Fitting a nanobody to a restriction-modification specificity domain

The site on this Treponema protein, which contains a type I restriction-modification DNA specificity domain, posed a mixed chemical problem. Methionine, leucine, proline and phenylalanine offered nonpolar surface to bury, but among them lay charged side chains and loop backbone, which give up water at a cost unless a binder supplies polar partners.

The target sequence was: MQLGCCAEIRSGLVLSRKQARVKTENRYSLLTLKSIKPDATVSERDLGVFDAVESLNKEYLTEIGDVIVRTSMPYTSVLIDKKTYGMVVSSNFVIIRCYTDKLLPEYLFWLLNTETVKRDIFKNSAGNMLAAIKPQYFCDLDIELPSLREQKLIADFNMTARKELELLERLKTEKEKLYQFCLEDKNFEFIINKKGAVK

The starting nanobody was: QVQLVESGGGSVQAGGSLRLSCAASGVSKSMVAAGWFRQAPGKQREFVAAIDLKYGITYYADSVKGRFTITRDNAKNTMYLQMDSLKPEDTAVYYCNAQEEESDNRLVYYWGQGTQVTVSS

This is the structural model for those sequences.
Amino acid sequence: MQLGCCAEIRSGLVLSRKQARVKTENRYSLLTLKSIKPDATVSERDLGVFDAVESLNKEYLTEIGDVIVRTSMPYTSVLIDKKTYGMVVSSNFVIIRCYTDKLLPEYLFWLLNTETVKRDIFKNSAGNMLAAIKPQYFCDLDIELPSLREQKLIADFNMTARKELELLERLKTEKEKLYQFCLEDKNFEFIINKKGAVK
Amino acid sequence: QVQLVESGGGSVQAGGSLRLSCAASGVSKSMVAAGWFRQAPGKQREFVAAIDLKYGITYYADSVKGRFTITRDNAKNTMYLQMDSLKPEDTAVYYCNAQEEESDNRLVYYWGQGTQVTVSS
């Protein structure tokens, strides 16, 4: 099944066409190449700001359920949710809006981030230089499209696994802070006691 | 600015091996990919191999897969192409390439001068 039969696919905005020179009432958060983290999440601190000369067409703003694909290496896809909707997407990205009676966004998010698909994207961008992949590639992409139930099983497993890994990373970070505090506090106490005893 | 300098080219008999090096200077943390391209006489430049600098994922042209290996040494800012089981059709000028995400909206490409590889029968 070609992805173009299952989703609306387009490039983001060529920013220079709508960029204002000064702050305007048409200010948006901007999804930047740097904001796409290795784990296929969006880094809030690396988001940009875009001041438009006019209100932007909704086709260039993220909607919940959009799958946004970097057109350059490493071709990471992100899934738009309640934290990331309403942002401007530049022409460095492709916007994929699934027809949800055929294709679940969470399934597509998993599929496009597989090594198999990323290698295929690369093969289709490599020539006499490494060019950005174009929306037509995704339109013509032949995908495995199981039943919506099967798509949901795969998607739910992926999203649950991703949540578990996120929680484990948070736990690791908090334990590192705790252990560092405990060890430094004890070291501090030993240093103070030795100075006092030398008296 | 980023500068790329290739080395390690030369002549070898079919079945032999060569190791190309690409040393980078002026590199920043915004470099995201590096690779090798080649151009044989009378042909267009073609992709050979690439590596994703953030994750280390490697890519190969079908014509070299299993024979060529791309690696990197981050400490030396150097990328290597190990070329084994060389064939006469591998004869070409080999170019190092790198890609930088210089800003939120720009991708910049850098090319080396090229190094000649000649494989004789």
């Amino acid at each position: 099944m070609q992805l173009g039969c299952c989703a609306e696919i387009r490039s983001g905005l060529v920013l220079s066409r709508k960029q204002a020179r000064v702050k305007t009432e048409n200010r948006y958060s901007l999804l930047t190449l740097k904001s796409i983290k290795p784990d296929a999440t969006v880094s809030e601190r690396d988001l940009g700001v875009f001041d438009a000369v006019e209100s932007l067409n909704k086709e260039y703003l993220t909607e919940i359920g959009d799958v946004i694909v970097r057109t350059s290496m490493p071709y990471t896809s992100v899934l738009i949710d309640k934290k990331t909707y309403g942002m401007v997407v530049s022409s460095n990205f492709v916007i994929i809006r699934c027809y949800t009676d055929k294709l679940l966004p969470e399934y597509l998010f998993w599929l496009l981030n597989t090594e198999t698909v990323k290698r295929d994207i690369f093969k289709n961008s490599a020539g006499n230089m490494l060019a950005a992949i174009k929306p037509q590639y995704f339109c013509d992409l032949d995908i495995e499209l199981p039943s919506l139930r099967e798509q949901k099983l795969i998607a739910d497993f992926n999203m649950t696994a991703r949540k578990e890994l996120e929680l484990l990373e948070r736990l690791k970070t908090e334990k590192e802070k705790l252990y560092q505090f405990c060890l430094e506090d004890k070291n501090f106490e030993f240093i103070i006691n030795k100075k006092g005893a030398v008296k | 600015q980023v500068q790329l300098v290739e080395s390690g080219g030369g002549s070898v008999q079919a079945g032999g091996s060569l190791r190309l090096s690409c040393a980078a200077s002026g590199v920043s943390k915004s470099m995201v990919a590096a690779g090798w391209f080649r151009q044989a006489p009378g042909k267009q430049r073609e992709f050979v191999a690439a590596i994703d600098l953030k994750y280390g994922i490697t890519y190969y042209a079908d014509s070299v897969k299993g024979r060529f290996t791309i690696t990197r040494d981050n400490a030396k800012n150097t990328m290597y192409l190990q070329m084994d089981s060389l064939k006469p059709e591998d004869t070409a000028v080999y170019y190092c390439n790198a890609q930088e995400e210089e800003s939120d909206n720009r991708l910049v490409y850098y090319w080396g001068q090229g190094t000649q590889v000649t494989v004789s029968s």

Residues are numbered sequentially along each chain, not by an antibody scheme. Initially, the binder's framework residues Phe37 and Trp111, with Tyr109 of CDR3, gathered around target Met129, while CDR2 lay against target Pro38, Met73, Pro74 and Phe122. All structures and binding effects described here, however plausible, were computed rather than measured.

With Glu101Trp and Asp104Trp in CDR3, interaction with the target was predicted to be disfavoured. Glu101 had touched target Leu33 and formed a salt bridge with target Arg70, while Asp104 had only grazed target Asn92. The mutant could not be placed reliably, so lost charge and added bulk both remained possible causes.

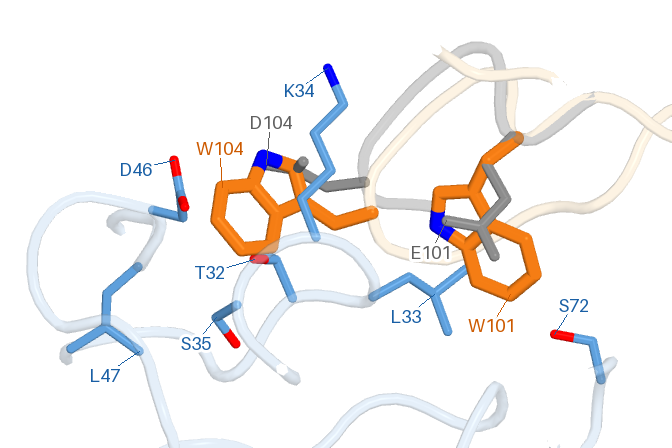
Glu101Trp and Asp104Trp laid onto the earlier pose near target Thr32, Leu33 and Lys34, with old side chains gray, new ones orange and target residues blue. The close-ups each come from a single predicted structure, whose polar contacts are dashed; the text goes by what most predictions agree on, which may be fewer bonds.

When Tyr59Pro was introduced into CDR2, the modelled complex was weaker. Tyrosine had rested on target Met73 and Phe122, and no dependable pose emerged without it. Proline probably sacrificed that packing and may also have distorted the backbone.

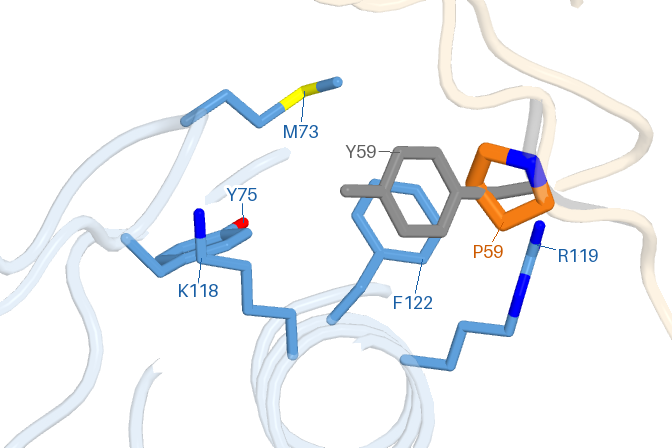
Tyr59Pro laid onto the earlier pose near target Met73, Tyr75 and Phe122.

Pairing Asp52Thr in CDR2 with Glu101Lys gave a negative computed outcome for binding. Asp52 had lain at the fringe of target Met73 and Pro74. Lysine might have repelled target Arg70, but the pose was uncertain and neither mutation was tested alone. The starting design remained the running best.

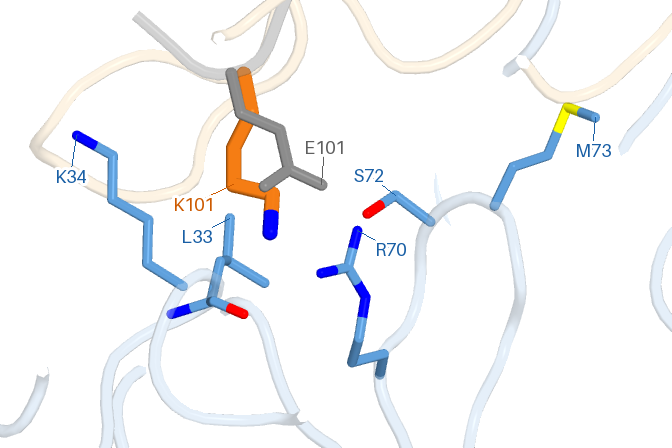
Glu101Lys laid onto the earlier pose near target Leu33 and Arg70.

The binder with Asp104Gln was expected to bind more avidly than the running best. Where aspartate had scarcely met the target, the longer, neutral glutamine settled against target Leu30 and Thr32, suggesting that reach helped. Binder Lys54 also gained a salt bridge to target Asp46, and binder Glu101 a hydrogen bond to the backbone of target Leu33. The mutation was carried forward.

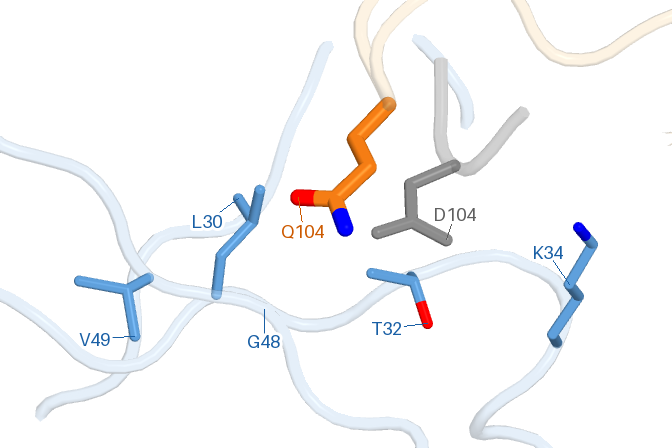
Asp104Gln with target Leu30 and Thr32.

With Asn105Asp in CDR3, the predicted interaction was strongly favoured. Asparagine had hydrogen-bonded to the backbone of target Leu15. Aspartate kept that bond, added one to the backbone of target Ser16, packed against target Val14 and Leu15, and bonded through its own backbone to target Ser91. A carboxylate accepts hydrogen bonds well from backbone NH groups, which probably suited this helical stretch. This mutant became the running best.

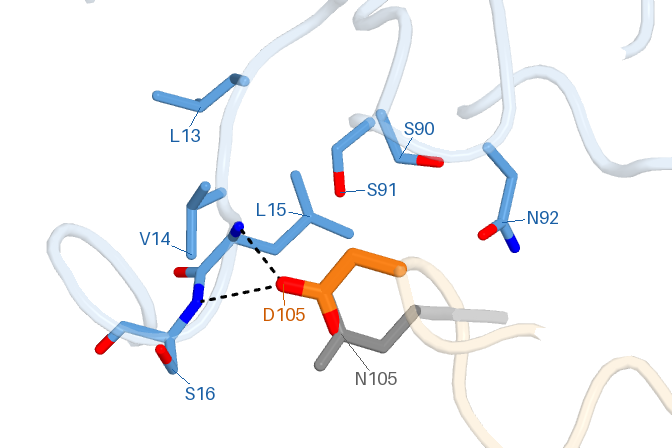
Asn105Asp with target Val14, Leu15, Ser16 and Ser91.

When Ile57Leu in CDR2 and Glu101Val were introduced together, the modelled complex was weaker. Both residues at position 57 touched target Pro38. Val101 still met target Leu33, but lacked glutamate's packing against target Thr32 and its hydrogen bonds to target Leu33 and Asn92. These losses may have mattered, although the second mutation and a shifted pose clouded the explanation.

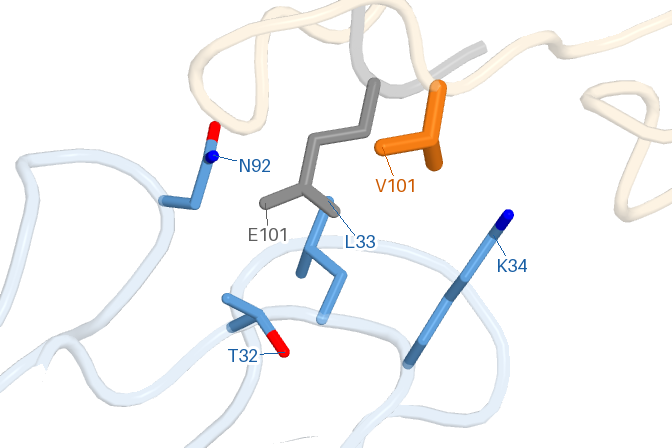
Glu101Val with target Thr32, Leu33 and Asn92.

Against the running best, Ser103Asp in CDR3 was computed to be strongly negative for binding. Serine had brushed target Asn92, whereas aspartate found no lasting partner. The pose moved, and binder Ala33 and Phe37 left target Met73. Another charge in this acidic loop may have altered its shape.

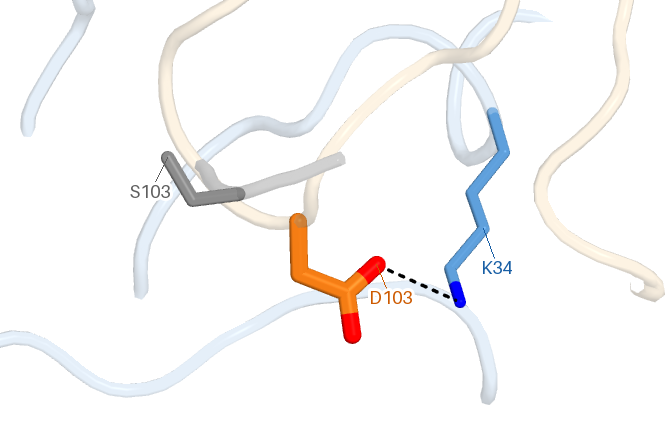
Ser103Asp near target Lys34, with the old binder laid onto the new pose.

The binder with Asp52Phe was expected to bind far less avidly. Aspartate had skirted target Arg70 and Pro74, and the new ring packed against target Pro38 and Pro74. However, the binder shifted, losing the salt bridge to target Asp46 while gaining one to target Arg70. Accommodating the ring apparently cost more than the new contacts returned.

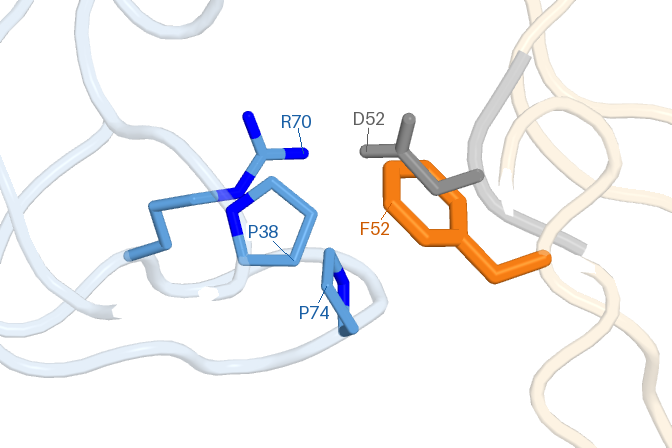
Asp52Phe with target Pro38, Arg70 and Pro74.

With Ile57Leu and the CDR3 mutation Glu102Ser, the predicted interaction was strongly disfavoured. Leucine kept contact with target Pro38 and added target Pro74, while position 102 had no persistent contact before or after. These local contacts did not explain the decline, though packing against target Leu33 and Met73 diminished elsewhere.

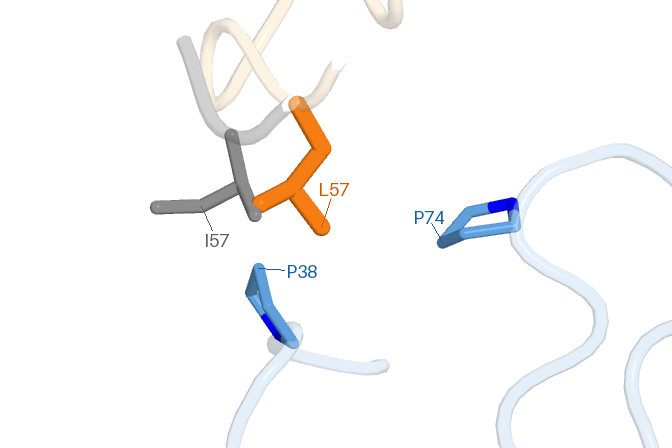
Ile57Leu with target Pro38 and Pro74.

When Lys29Ser was introduced into CDR1, the modelled complex was weaker. The backbone of Lys29 had hydrogen-bonded to target Lys34, and serine did not maintain the contact. Since the bond used the main chain, the effect was perhaps one of loop conformation.

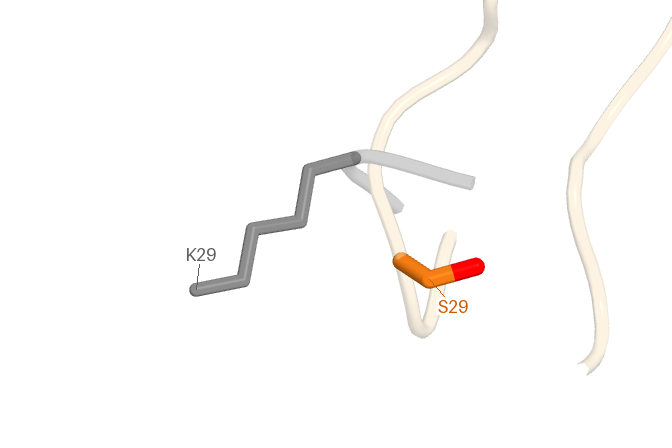
Lys29Ser, with the old binder laid onto the new pose.

Combining Ile57Leu with Leu107Val in CDR3 gave a strongly negative computed outcome. Position 57 stayed against target Pro38, but the shorter valine hardly reached target Leu33 and Ser72, where Leu107 had packed. Binder Glu101 also lost its hydrogen bond to target Leu33. The effects of the two mutations could not be separated.

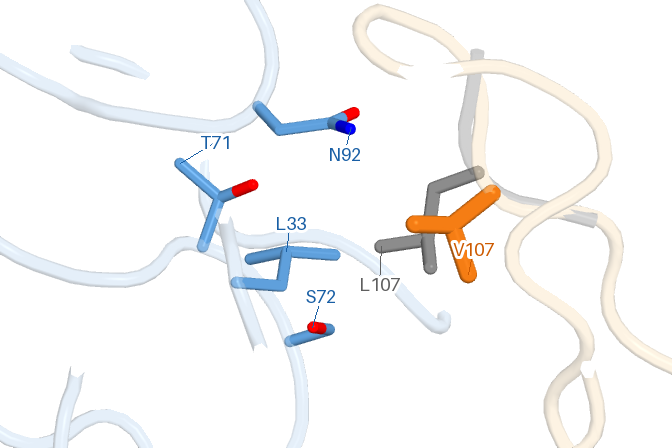
Leu107Val with target Leu33, Ser72 and Asn92.

The binder with Ser30Asn in CDR1 and Lys54Ala in CDR2 was expected to bind more avidly. Ser30 had grazed target Lys34, and Lys54 had paired with target Asp46, yet neither replacement held a contact. The pose shifted, bringing binder Phe37 against target Asn128, Met129 and Leu130. That packing may have outweighed the salt bridge, although neither mutation could be credited alone. Both joined the running best.

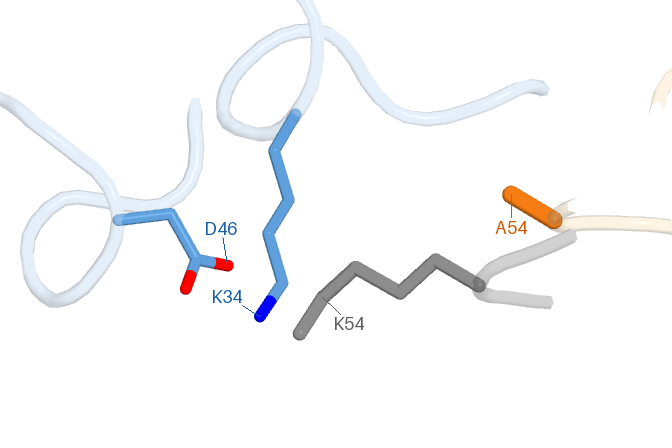
Lys54Ala with target Lys34 and Asp46.

With Ser103Asp on this new background, the predicted interaction was disfavoured. A glancing contact with target Asn92 gave way to one with target Leu15, and binder Asn97 lost its hydrogen bond to the backbone of target Leu130. Again the added charge found no evident partner.

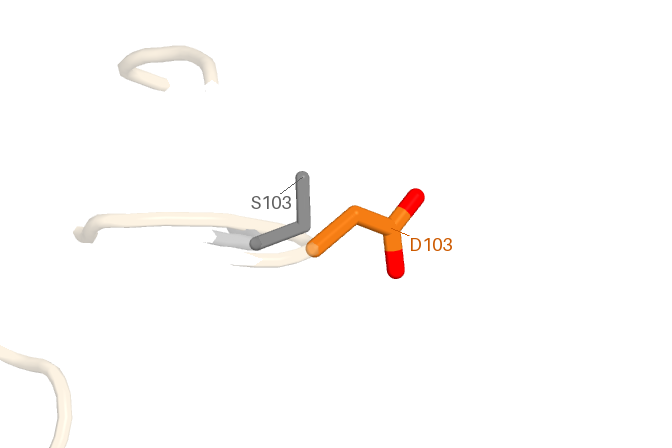
Ser103Asp in close-up.

When Glu101Val was introduced alone, the modelled complex was much weaker. Glutamate had packed against target Leu33, which valine scarcely reached. Glu101 had no salt bridge in the running best, so its length or its influence on the loop may have been what mattered.

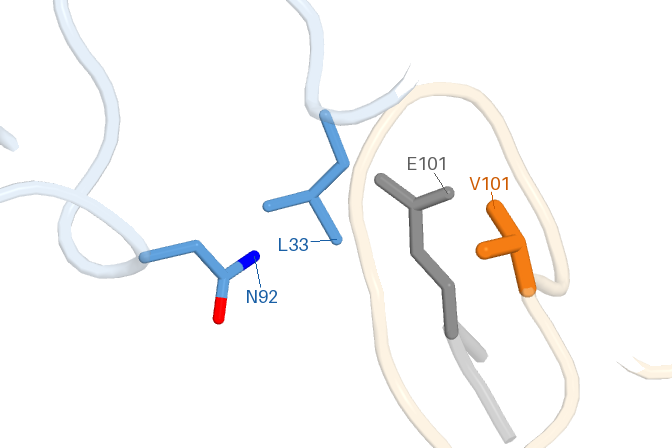
Glu101Val with target Leu33 and Asn92.

Against the running best, Leu107Val alone was computed to be negative for binding. Valine retained leucine's contact with target Asn92, added a backbone hydrogen bond there and touched target Ser72. However, a shift in pose drew binder Phe37 away from target Asn128, Met129 and Leu130, plausibly outweighing the local gains.

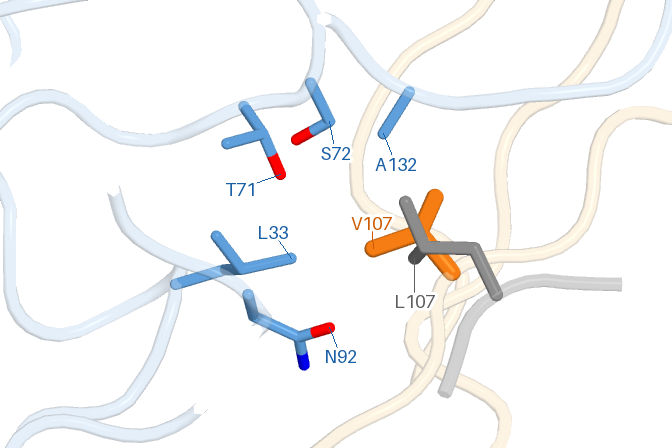
Leu107Val with target Ser72 and Asn92.

The binder with Ala34Trp in CDR1 was expected to bind far less avidly. Alanine had lightly touched target Leu130, whereas tryptophan made no stable contact. Binder Ala50 left target Phe122 and binder Asp52 left target Met73, suggesting that the bulk disturbed neighbouring packing.

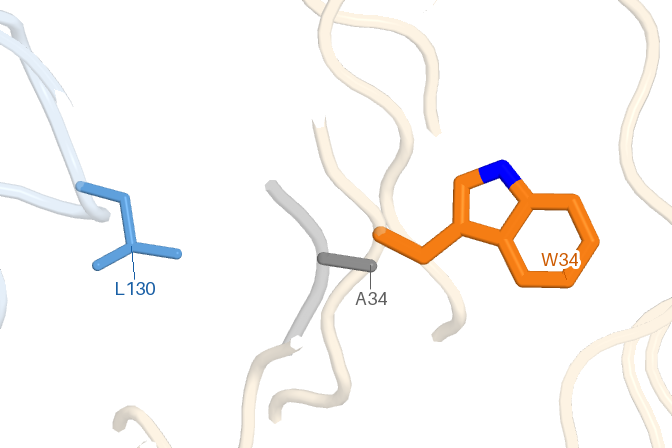
Ala34Trp with target Leu130.

With Ala34Leu, the predicted interaction was strongly disfavoured. Leucine likewise gave up the touch on target Leu130, and the same contacts with target Phe122 and Met73 disappeared. The position appeared to have little spare room.

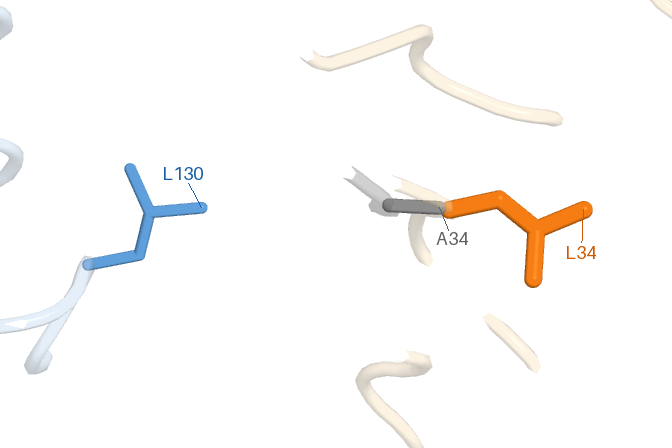
Ala34Leu with target Leu130.

The best design overall carried Ser30Asn, Lys54Ala, Asp104Gln and Asn105Asp, and was predicted to bind far better than the start, with a confidently modelled interface.

Its sequence was: QVQLVESGGGSVQAGGSLRLSCAASGVSKNMVAAGWFRQAPGKQREFVAAIDLAYGITYYADSVKGRFTITRDNAKNTMYLQMDSLKPEDTAVYYCNAQEEESQDRLVYYWGQGTQVTVSS

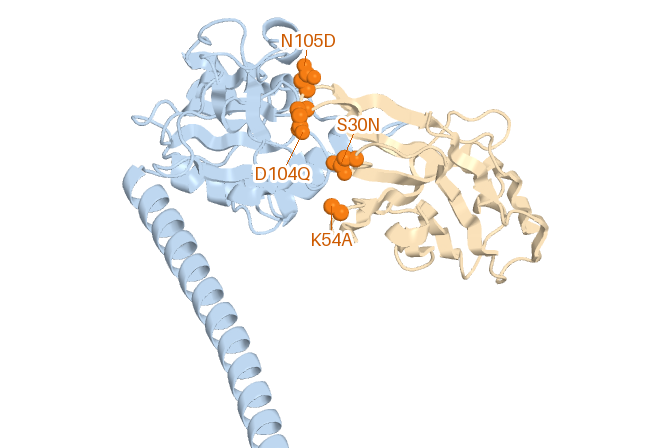
The final complex, with the target pale blue, the binder pale orange and side chains that differ from the start as orange spheres.

The predictions favoured a binder that met target backbone with polar groups and covered nonpolar patches with aromatic rings. In CDR3, this meant aspartate at 105 for the backbone of target Leu15 and Ser16, glutamine at 104 to reach target Leu30 and Thr32, and glutamate at 101 against target Leu33. Binder Tyr59 covered target Met73 and Phe122, while binder Phe37, Tyr109 and Trp111, which were never varied, packed against the loop around target Met129.

The predictions also favoured keeping the binder's Lys29, Leu107 and small Ala34, and taking Asn30 and Ala54 together. They argued against bulk at 34, phenylalanine at 52, proline at 59, aspartate at 103 and valine at 101 or 107, even where the mutated residue itself gained contacts.